# Fitting a minibinder to a helix and a strand edge

The surface this binder covers pairs a helix, presenting small alanine and glycine residues beside a leucine, with an exposed strand edge. Charged residues line the rim. It belongs to a DUF6968 domain-containing protein from Sorangium cellulosum. All structures and binding outcomes here are computed, not measured.

Target: MENVWAERKLTFIPHGSDERFFLFVWLGRPYTEPGKVWRVDLEIQQGTDEPLRTHASGDDSMQALQTALAAIPGLLSKWRDRGRLTWEGSDGTGFGD

Starting 82-residue binder: GEKEKEVKISLDKDGKVDEKQMEEVKKEVKEEAEKKGRPVAFKVKVKKDGKEYTFYVIYNIKLKIKFTVSEDDDFDVSPYKV

Computed backbone of the complex, before any changes:
């Protein structure tokens, strides 16, 4: 992500595995162009894999941020289905999931 | 469950995401979040003019909101607002 504004580093522990992977969650700075909605870029990357790249939209920068933050727990669900997520050594992600 | 849920939907006669199919996706994502007790996202794909677009329909059960986020810049989806 080119303009990282916020980051969280999680650990992903696949079910039935001794392996651990970093899982990075990045938010970009809210941006817009004249006559367009506001956007916040959102990326989730396991290790060095190709990241999941999305963007949230809103009528203003605050709404785009609210949408992006609210989206993270749902987007993490595919990892929660396949293993454990921890944040700073504790179970859970801190995103309200 | 070994795979991310993926749903394909069609456009209506006006070139917009078919509302009936979209409402069914919203219902299903809510039901899945209720089963799991946590937020979930369904990956949704649609074809327009031979090009495939991808977005996610999300139910955040903690905030009790449904909305979308997109991979593509030039596809219009009507998201719920926070």
């Amino acid at each position: 992500m080119e303009n990282v504004w916020a980051e969280r580093k999680l650990t992903f522990i696949p079910h039935g595995s001794d392996e651990r992977f970093f899982l990075f969650v990045w938010l970009g700075r809210p941006y817009t162009e004249p006559g367009k909605v506001w956007r916040v870029d959102l990326e989730i990357q396991q290790g060095t894999d190709e990241p999941l790249r999305t963007h949230a939209s809103g009528d203003d920068s605050m709404q785009a941020l609210q949408t992006a933050l609210a989206a993270i727990p749902g987007l993490l669900s595919k990892w929660r289905d396949r293993g454990r997520l921890t944040w700073e050594g504790s179970d859970g992600t801190g995103f309200g999931d | 469950g070994e795979k991310e849920k993926e749903v394909k939907i069609s456009l209506d006669k006006d070139g917009k995401v078919d509302e009936k199919q979209m409402e069914e996706v919203k219902k299903e994502v809510k039901e899945e979040a209720e089963k799991k007790g946590r937020p979930v996202a369904f990956k949704v794909k649609v074809k327009k003019d031979g090009k495939e677009y991808t977005f996610y329909v999300i139910y955040n059960i903690k905030l009790k909101i449904k909305f979308t986020v997109s991979e593509d810049d030039d596809f219009d989806v009507s998201p719920y607002k926070v």

Each round mutates the template, meaning the best binder so far. Residues belong to the binder unless marked as the target's.

## Along the target helix

Q: Round 1 makes V40L and A41E. V40 rests against target S77, while A41 meets target G74 and L75, with a backbone hydrogen bond to the glycine. How does the variant fare?

A: It is predicted to fare far worse, with no reliable placement on the target. Glutamate is probably too large and too charged for the alanine's snug site, though V40L may contribute.

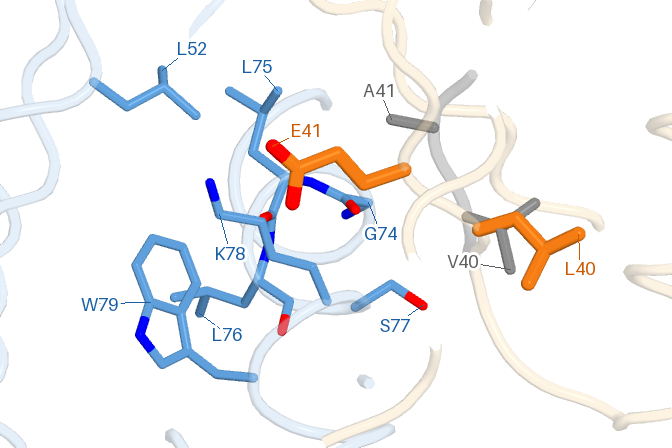
A41E and V40L overlaid on the earlier pose near target G74, L75 and S77, with old side chains gray, new ones orange and target residues blue. In every panel, a dashed line is a polar contact in that particular model; a bond that most other predictions lack is treated as absent in the text.

Q: F67 covers target T67, A70 and A71, S70 pairs backbones with target H55, and V7 has no lasting contact. Would V7Y, F67L and S70G strengthen binding?

A: No, predicted binding weakens sharply, and no convincing complex forms. Glycine may loosen the pairing strand, or tyrosine may disturb the fold.

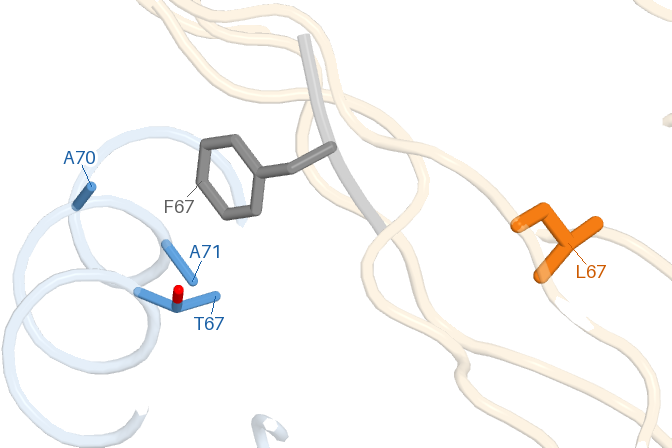
F67L overlaid on the earlier pose beside target T67, A70 and A71.

Q: Round 3 combines F67V, at that same helix patch, with V44A, which lies off the interface. Does the binder stick better?

A: Yes, modelled binding improves greatly, and both mutations enter the template. V67 reaches the same residues as phenylalanine did. Meanwhile I58 gains target G74, D76 meets target V37, and the F75 backbone bonds to target H55, although E4 and D73 lose salt bridges. A compact, strand-friendly valine may let the binder settle closer, but V44A could share the credit.

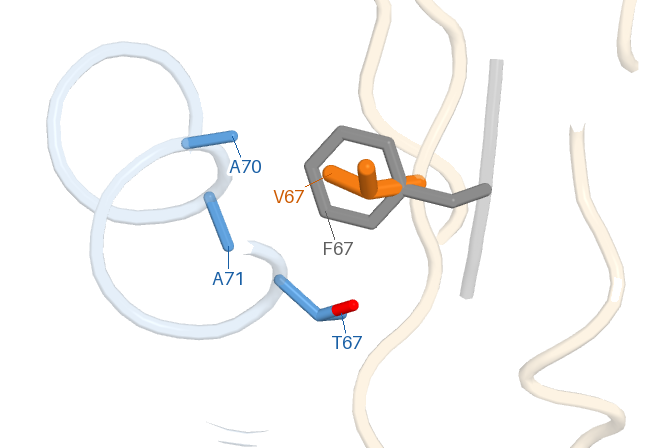
F67V against target T67, A70 and A71.

Q: P39 leans on target P73 and D97, while P79 grazes target S57, G58 and Q63. Do P39K and P79N leave the target held more firmly?

A: No, far less firmly in the prediction, which finds no dependable arrangement. Proline restricts the backbone, so replacing both may leave these loops too mobile.

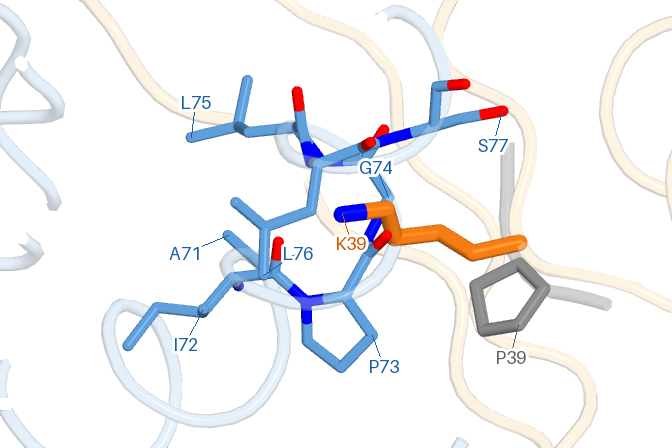
P39K superimposed on the earlier pose near target P73, G74 and S77.

Q: A41 and I58 both touch target G74 and L75, and I58 also reaches target A71. Y80 has no regular partner. How does a variant with A41Q, I58R and Y80F compare?

A: It comes out far worse in the computation, with its position unresolved. The likely cost is forcing long polar side chains into a tight, nonpolar contact.

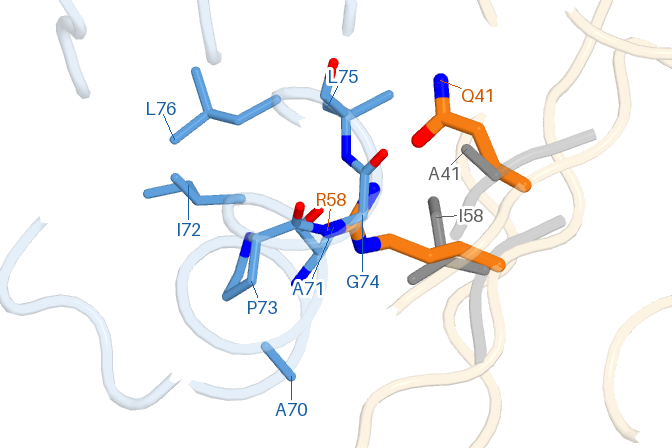
I58R and A41Q laid onto the earlier pose by target A71, G74 and L75.

Q: V67 sits on target T67, A70 and A71, and P79 skims the area around target G58. Would V67F with P79S make binding stronger?

A: No, it is expected to become much weaker. Phenylalanine covers the same patch and S79 brushes target T67, but I58 loses target G74, and V69 loses target H55 and L75. This fits the idea that the ring props the surfaces apart, though P79S is not ruled out.

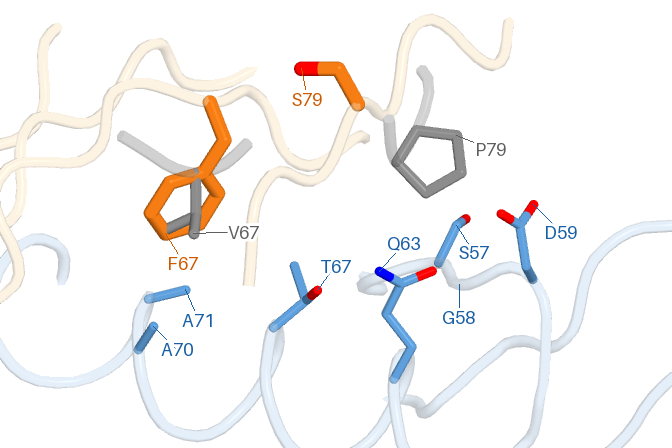
V67F and P79S with target G58, Q63, T67, A70 and A71.

## The strand edge and the charged rim

Q: R38 forms a salt bridge with target D81 and contacts target S77 and R80. Y56 spans target L52, T54 and L75, and E71 also touches target L52. Do R38A, Y56R and E71L improve binding?

A: No, predicted binding is far worse, with no trustworthy docking. Removing a salt bridge and putting a charge between the target's leucines are both plausible causes.

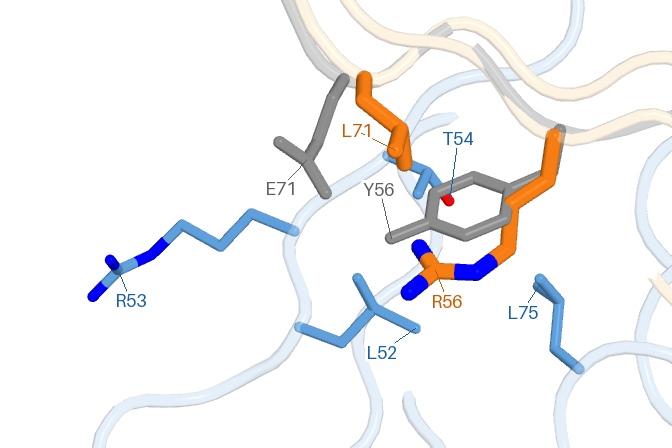
Y56R and E71L overlaid on the earlier pose near target L52, T54 and L75.

Q: Round 8 makes V67F, D73H and D76E. V67 faces the helix, and the D73 backbone bonds to target R39. D76 salt-bridges that arginine, touches target V37 and hydrogen-bonds to target H55 and S57. Is the target bound more firmly?

A: No, the modelled hold is far looser. Neither H73 nor E76 keeps a stable contact, and F67 no longer reaches target T67. The loop seems to disengage, perhaps through its own mutations, perhaps because of the bulky ring.

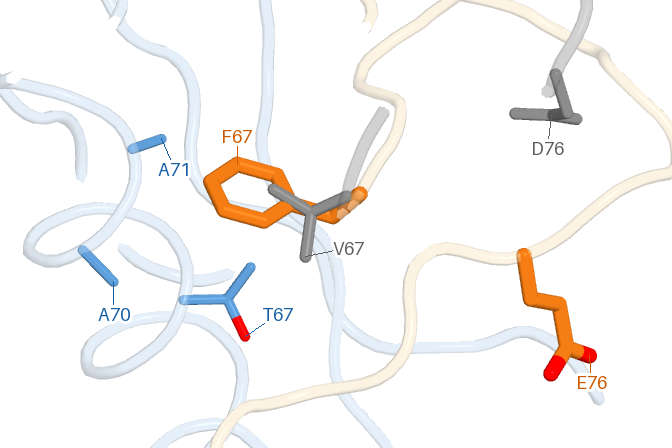
D76E and V67F, with the old binder laid onto the new pose and target T67, A70 and A71 drawn.

Q: Y56 links target L52 and T54 on the strand to target L75 on the helix, while P79 makes only glancing contact. How do Y56H and P79N fare?

A: Far worse, by prediction. H56 retains only target L75, and N79 has no consistent partner. The smaller, more polar ring apparently cannot bridge strand and helix, and losing the proline may add to the cost.

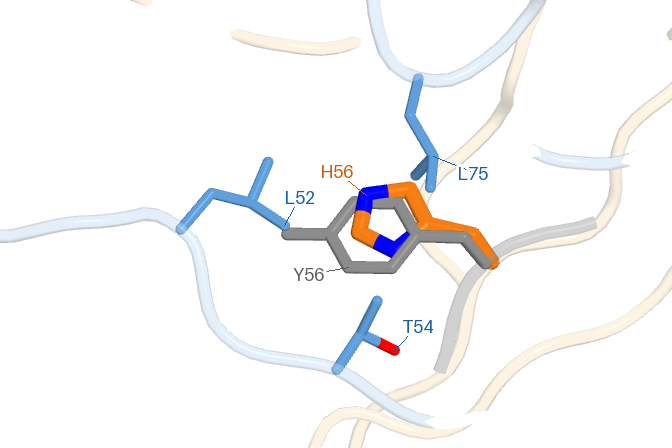
Y56H beside target L52, T54 and L75.

Q: K36 and R38 both pair with target D81, and L63 lies against target A70. Would binding strengthen with K36R, R38G and L63F?

A: No, computed binding falls steeply, leaving no credible pose. K36R preserves its charge, so suspicion falls more on losing the R38 side chain or crowding the helix with F63.

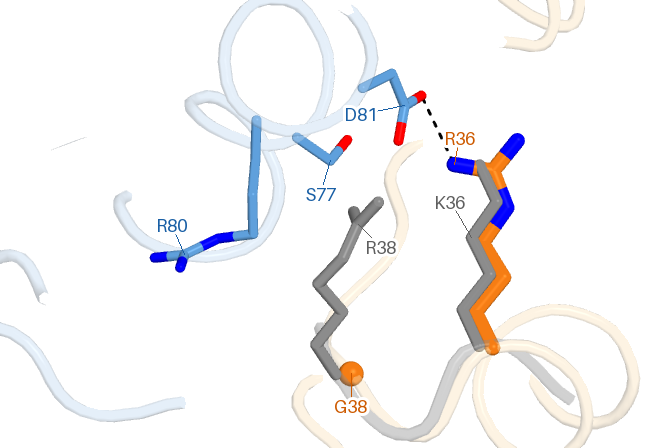
R38G and K36R near target S77, R80 and D81.

Q: E71 contacts target L52, D72 brushes target H55, and the F75 backbone bonds to that histidine. Do E71L, D72L and F75I help the binder stick?

A: No, they make predicted binding much worse, and the bound geometry is uncertain. Replacing water-friendly acids with leucines may reshape the loop, but there are no contacts to confirm it.

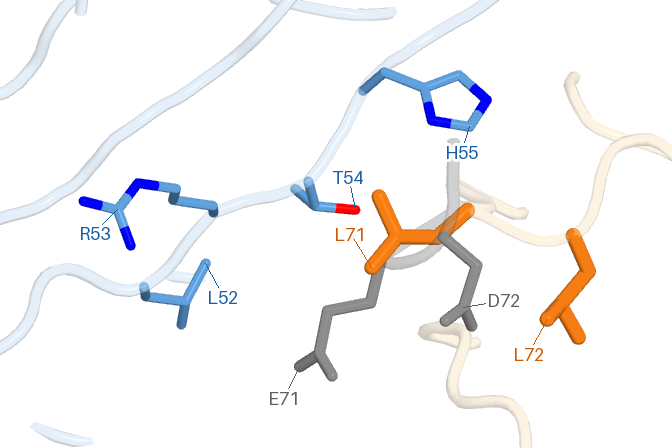
E71L and D72L along target L52 to H55.

Q: N60 hydrogen-bonds to the backbone of target A70, I65 touches the same alanine, and D76 engages target V37, R39, H55 and S57. Do N60S, I65K and D76E give a firmer hold?

A: No, the expected hold is far weaker. S60 only grazes target A70 and K65 loses it, while E76 keeps the aspartate's polar partners. A poorer grip on the helix may be responsible, although the F75 backbone bond to target H55 also disappears.

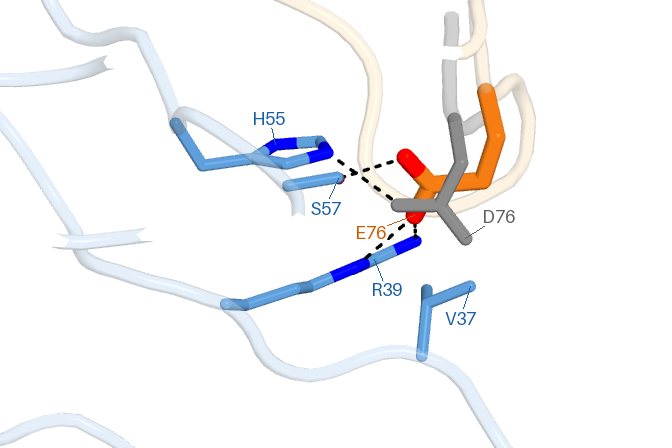
D76E among target V37, R39, H55 and S57.

## The flanking loops and the central patch

Q: Round 13 makes E2D, P39S and T54S. E2 lightly touches target D81 and R82, P39 rests on target P73 and D97, and the binder's T54 has no lasting contact. How does this variant fare?

A: It is predicted to fare better, and all three mutations join the template. S39 stays against target P73 and adds backbone and side-chain hydrogen bonds to target D97. S54 remains uninvolved, and D2 sits near the like-charged target D81. The serine at 39 is the likeliest explanation, though it is never tested alone.

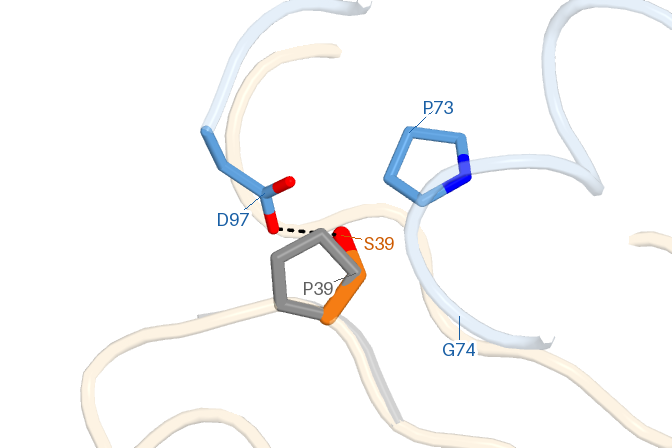
P39S with target P73, G74 and D97.

Q: I58 nestles against target A71 and L75, while D76 holds target V37, R39, H55 and S57. If the binder carried I58W and D76S, would binding get stronger?

A: No, modelled binding weakens greatly. W58 takes over target T67, A70 and A71, and V67 loses them. S76 keeps the hydrogen bonds but gives up the salt bridge. Both excess bulk and the missing charge could matter.

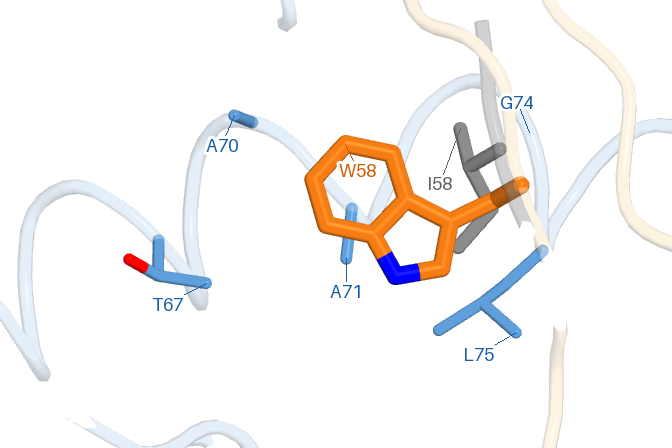
I58W facing target T67, A70, A71 and L75.

Q: E71 leans on target L52, D76 has the same partners as before, and S78 has no steady ones. Do E71P, D76E and S78G improve binding?

A: No, they worsen it in the prediction. P71 merely skims target R53 and T54. E76 retains target R39 and S57 but loses target V37 and H55, and the F75 backbone bond goes too. The longer acid and altered backbone flexibility may spoil the loop's fit.

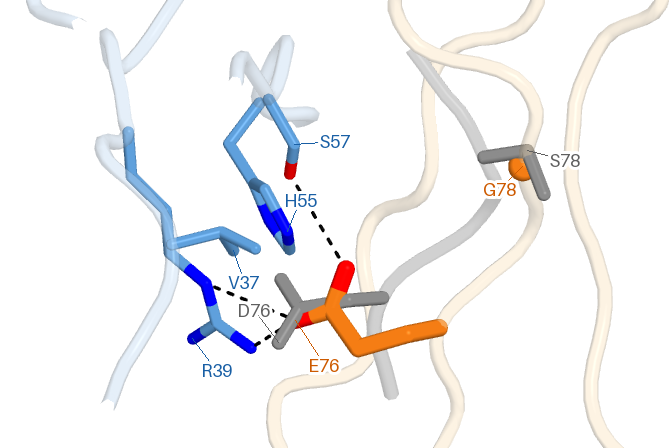
D76E and S78G near target V37, R39, H55 and S57.

Q: R38 pairs with target D81 but lies against the positive target R80. V67 covers target T67, A70 and A71, and T68 just reaches that threonine. Do R38D, V67I and T68N leave the target bound more firmly?

A: No, less firmly, as computed. D38 forms a salt bridge with target R80 instead, and N68 still grazes target T67. However, I67 loses that threonine and A41 loses target L75. Even slight extra bulk may unsettle the packing, though the charge reversal could also contribute.

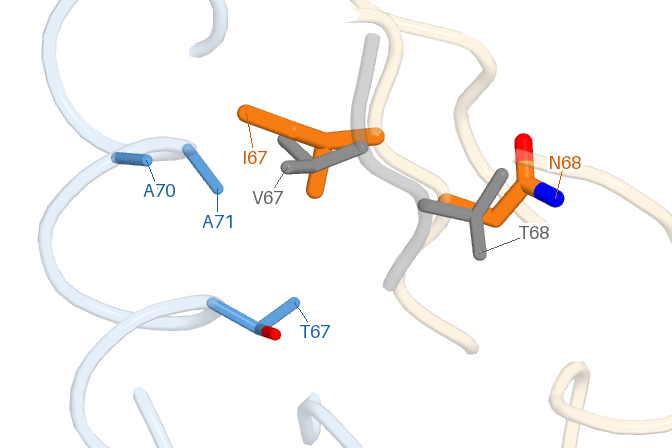
V67I and T68N beside target T67, A70 and A71.

## The whole interface

The best design comes from round 13 and carries E2D, P39S, V44A, T54S and F67V. It is predicted to bind far better than the start, with a confidently modelled interface.

Final binder: GDKEKEVKISLDKDGKVDEKQMEEVKKEVKEEAEKKGRSVAFKAKVKKDGKEYSFYVIYNIKLKIKVTVSEDDDFDVSPYKV

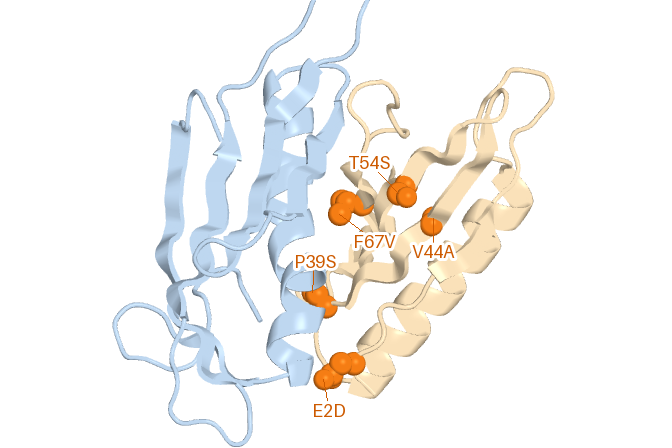
The final complex, with the target pale blue, the binder pale orange and side chains that differ from the start as orange spheres.

What does this target want? Mutations always come in groups here, so preferences at single positions are inferences. Against the target helix, the predictions favor compact nonpolar side chains at A41, I58 and V67, with N60 bonding to its backbone. The aromatic Y56 and the smaller V69 span helix and strand, while S70 pairs backbones with target H55.

Around this core, they favor well-matched polar groups: a short acid at 76 for target R39, H55 and S57, a serine at 39 for target D97, and positive residues at 36 and 38 for target D81. They also lean toward keeping P79. They disfavor bulky rings at 58 and 67, long polar or charged residues in the central patch, and remodelling the acidic loop along the target's strand edge.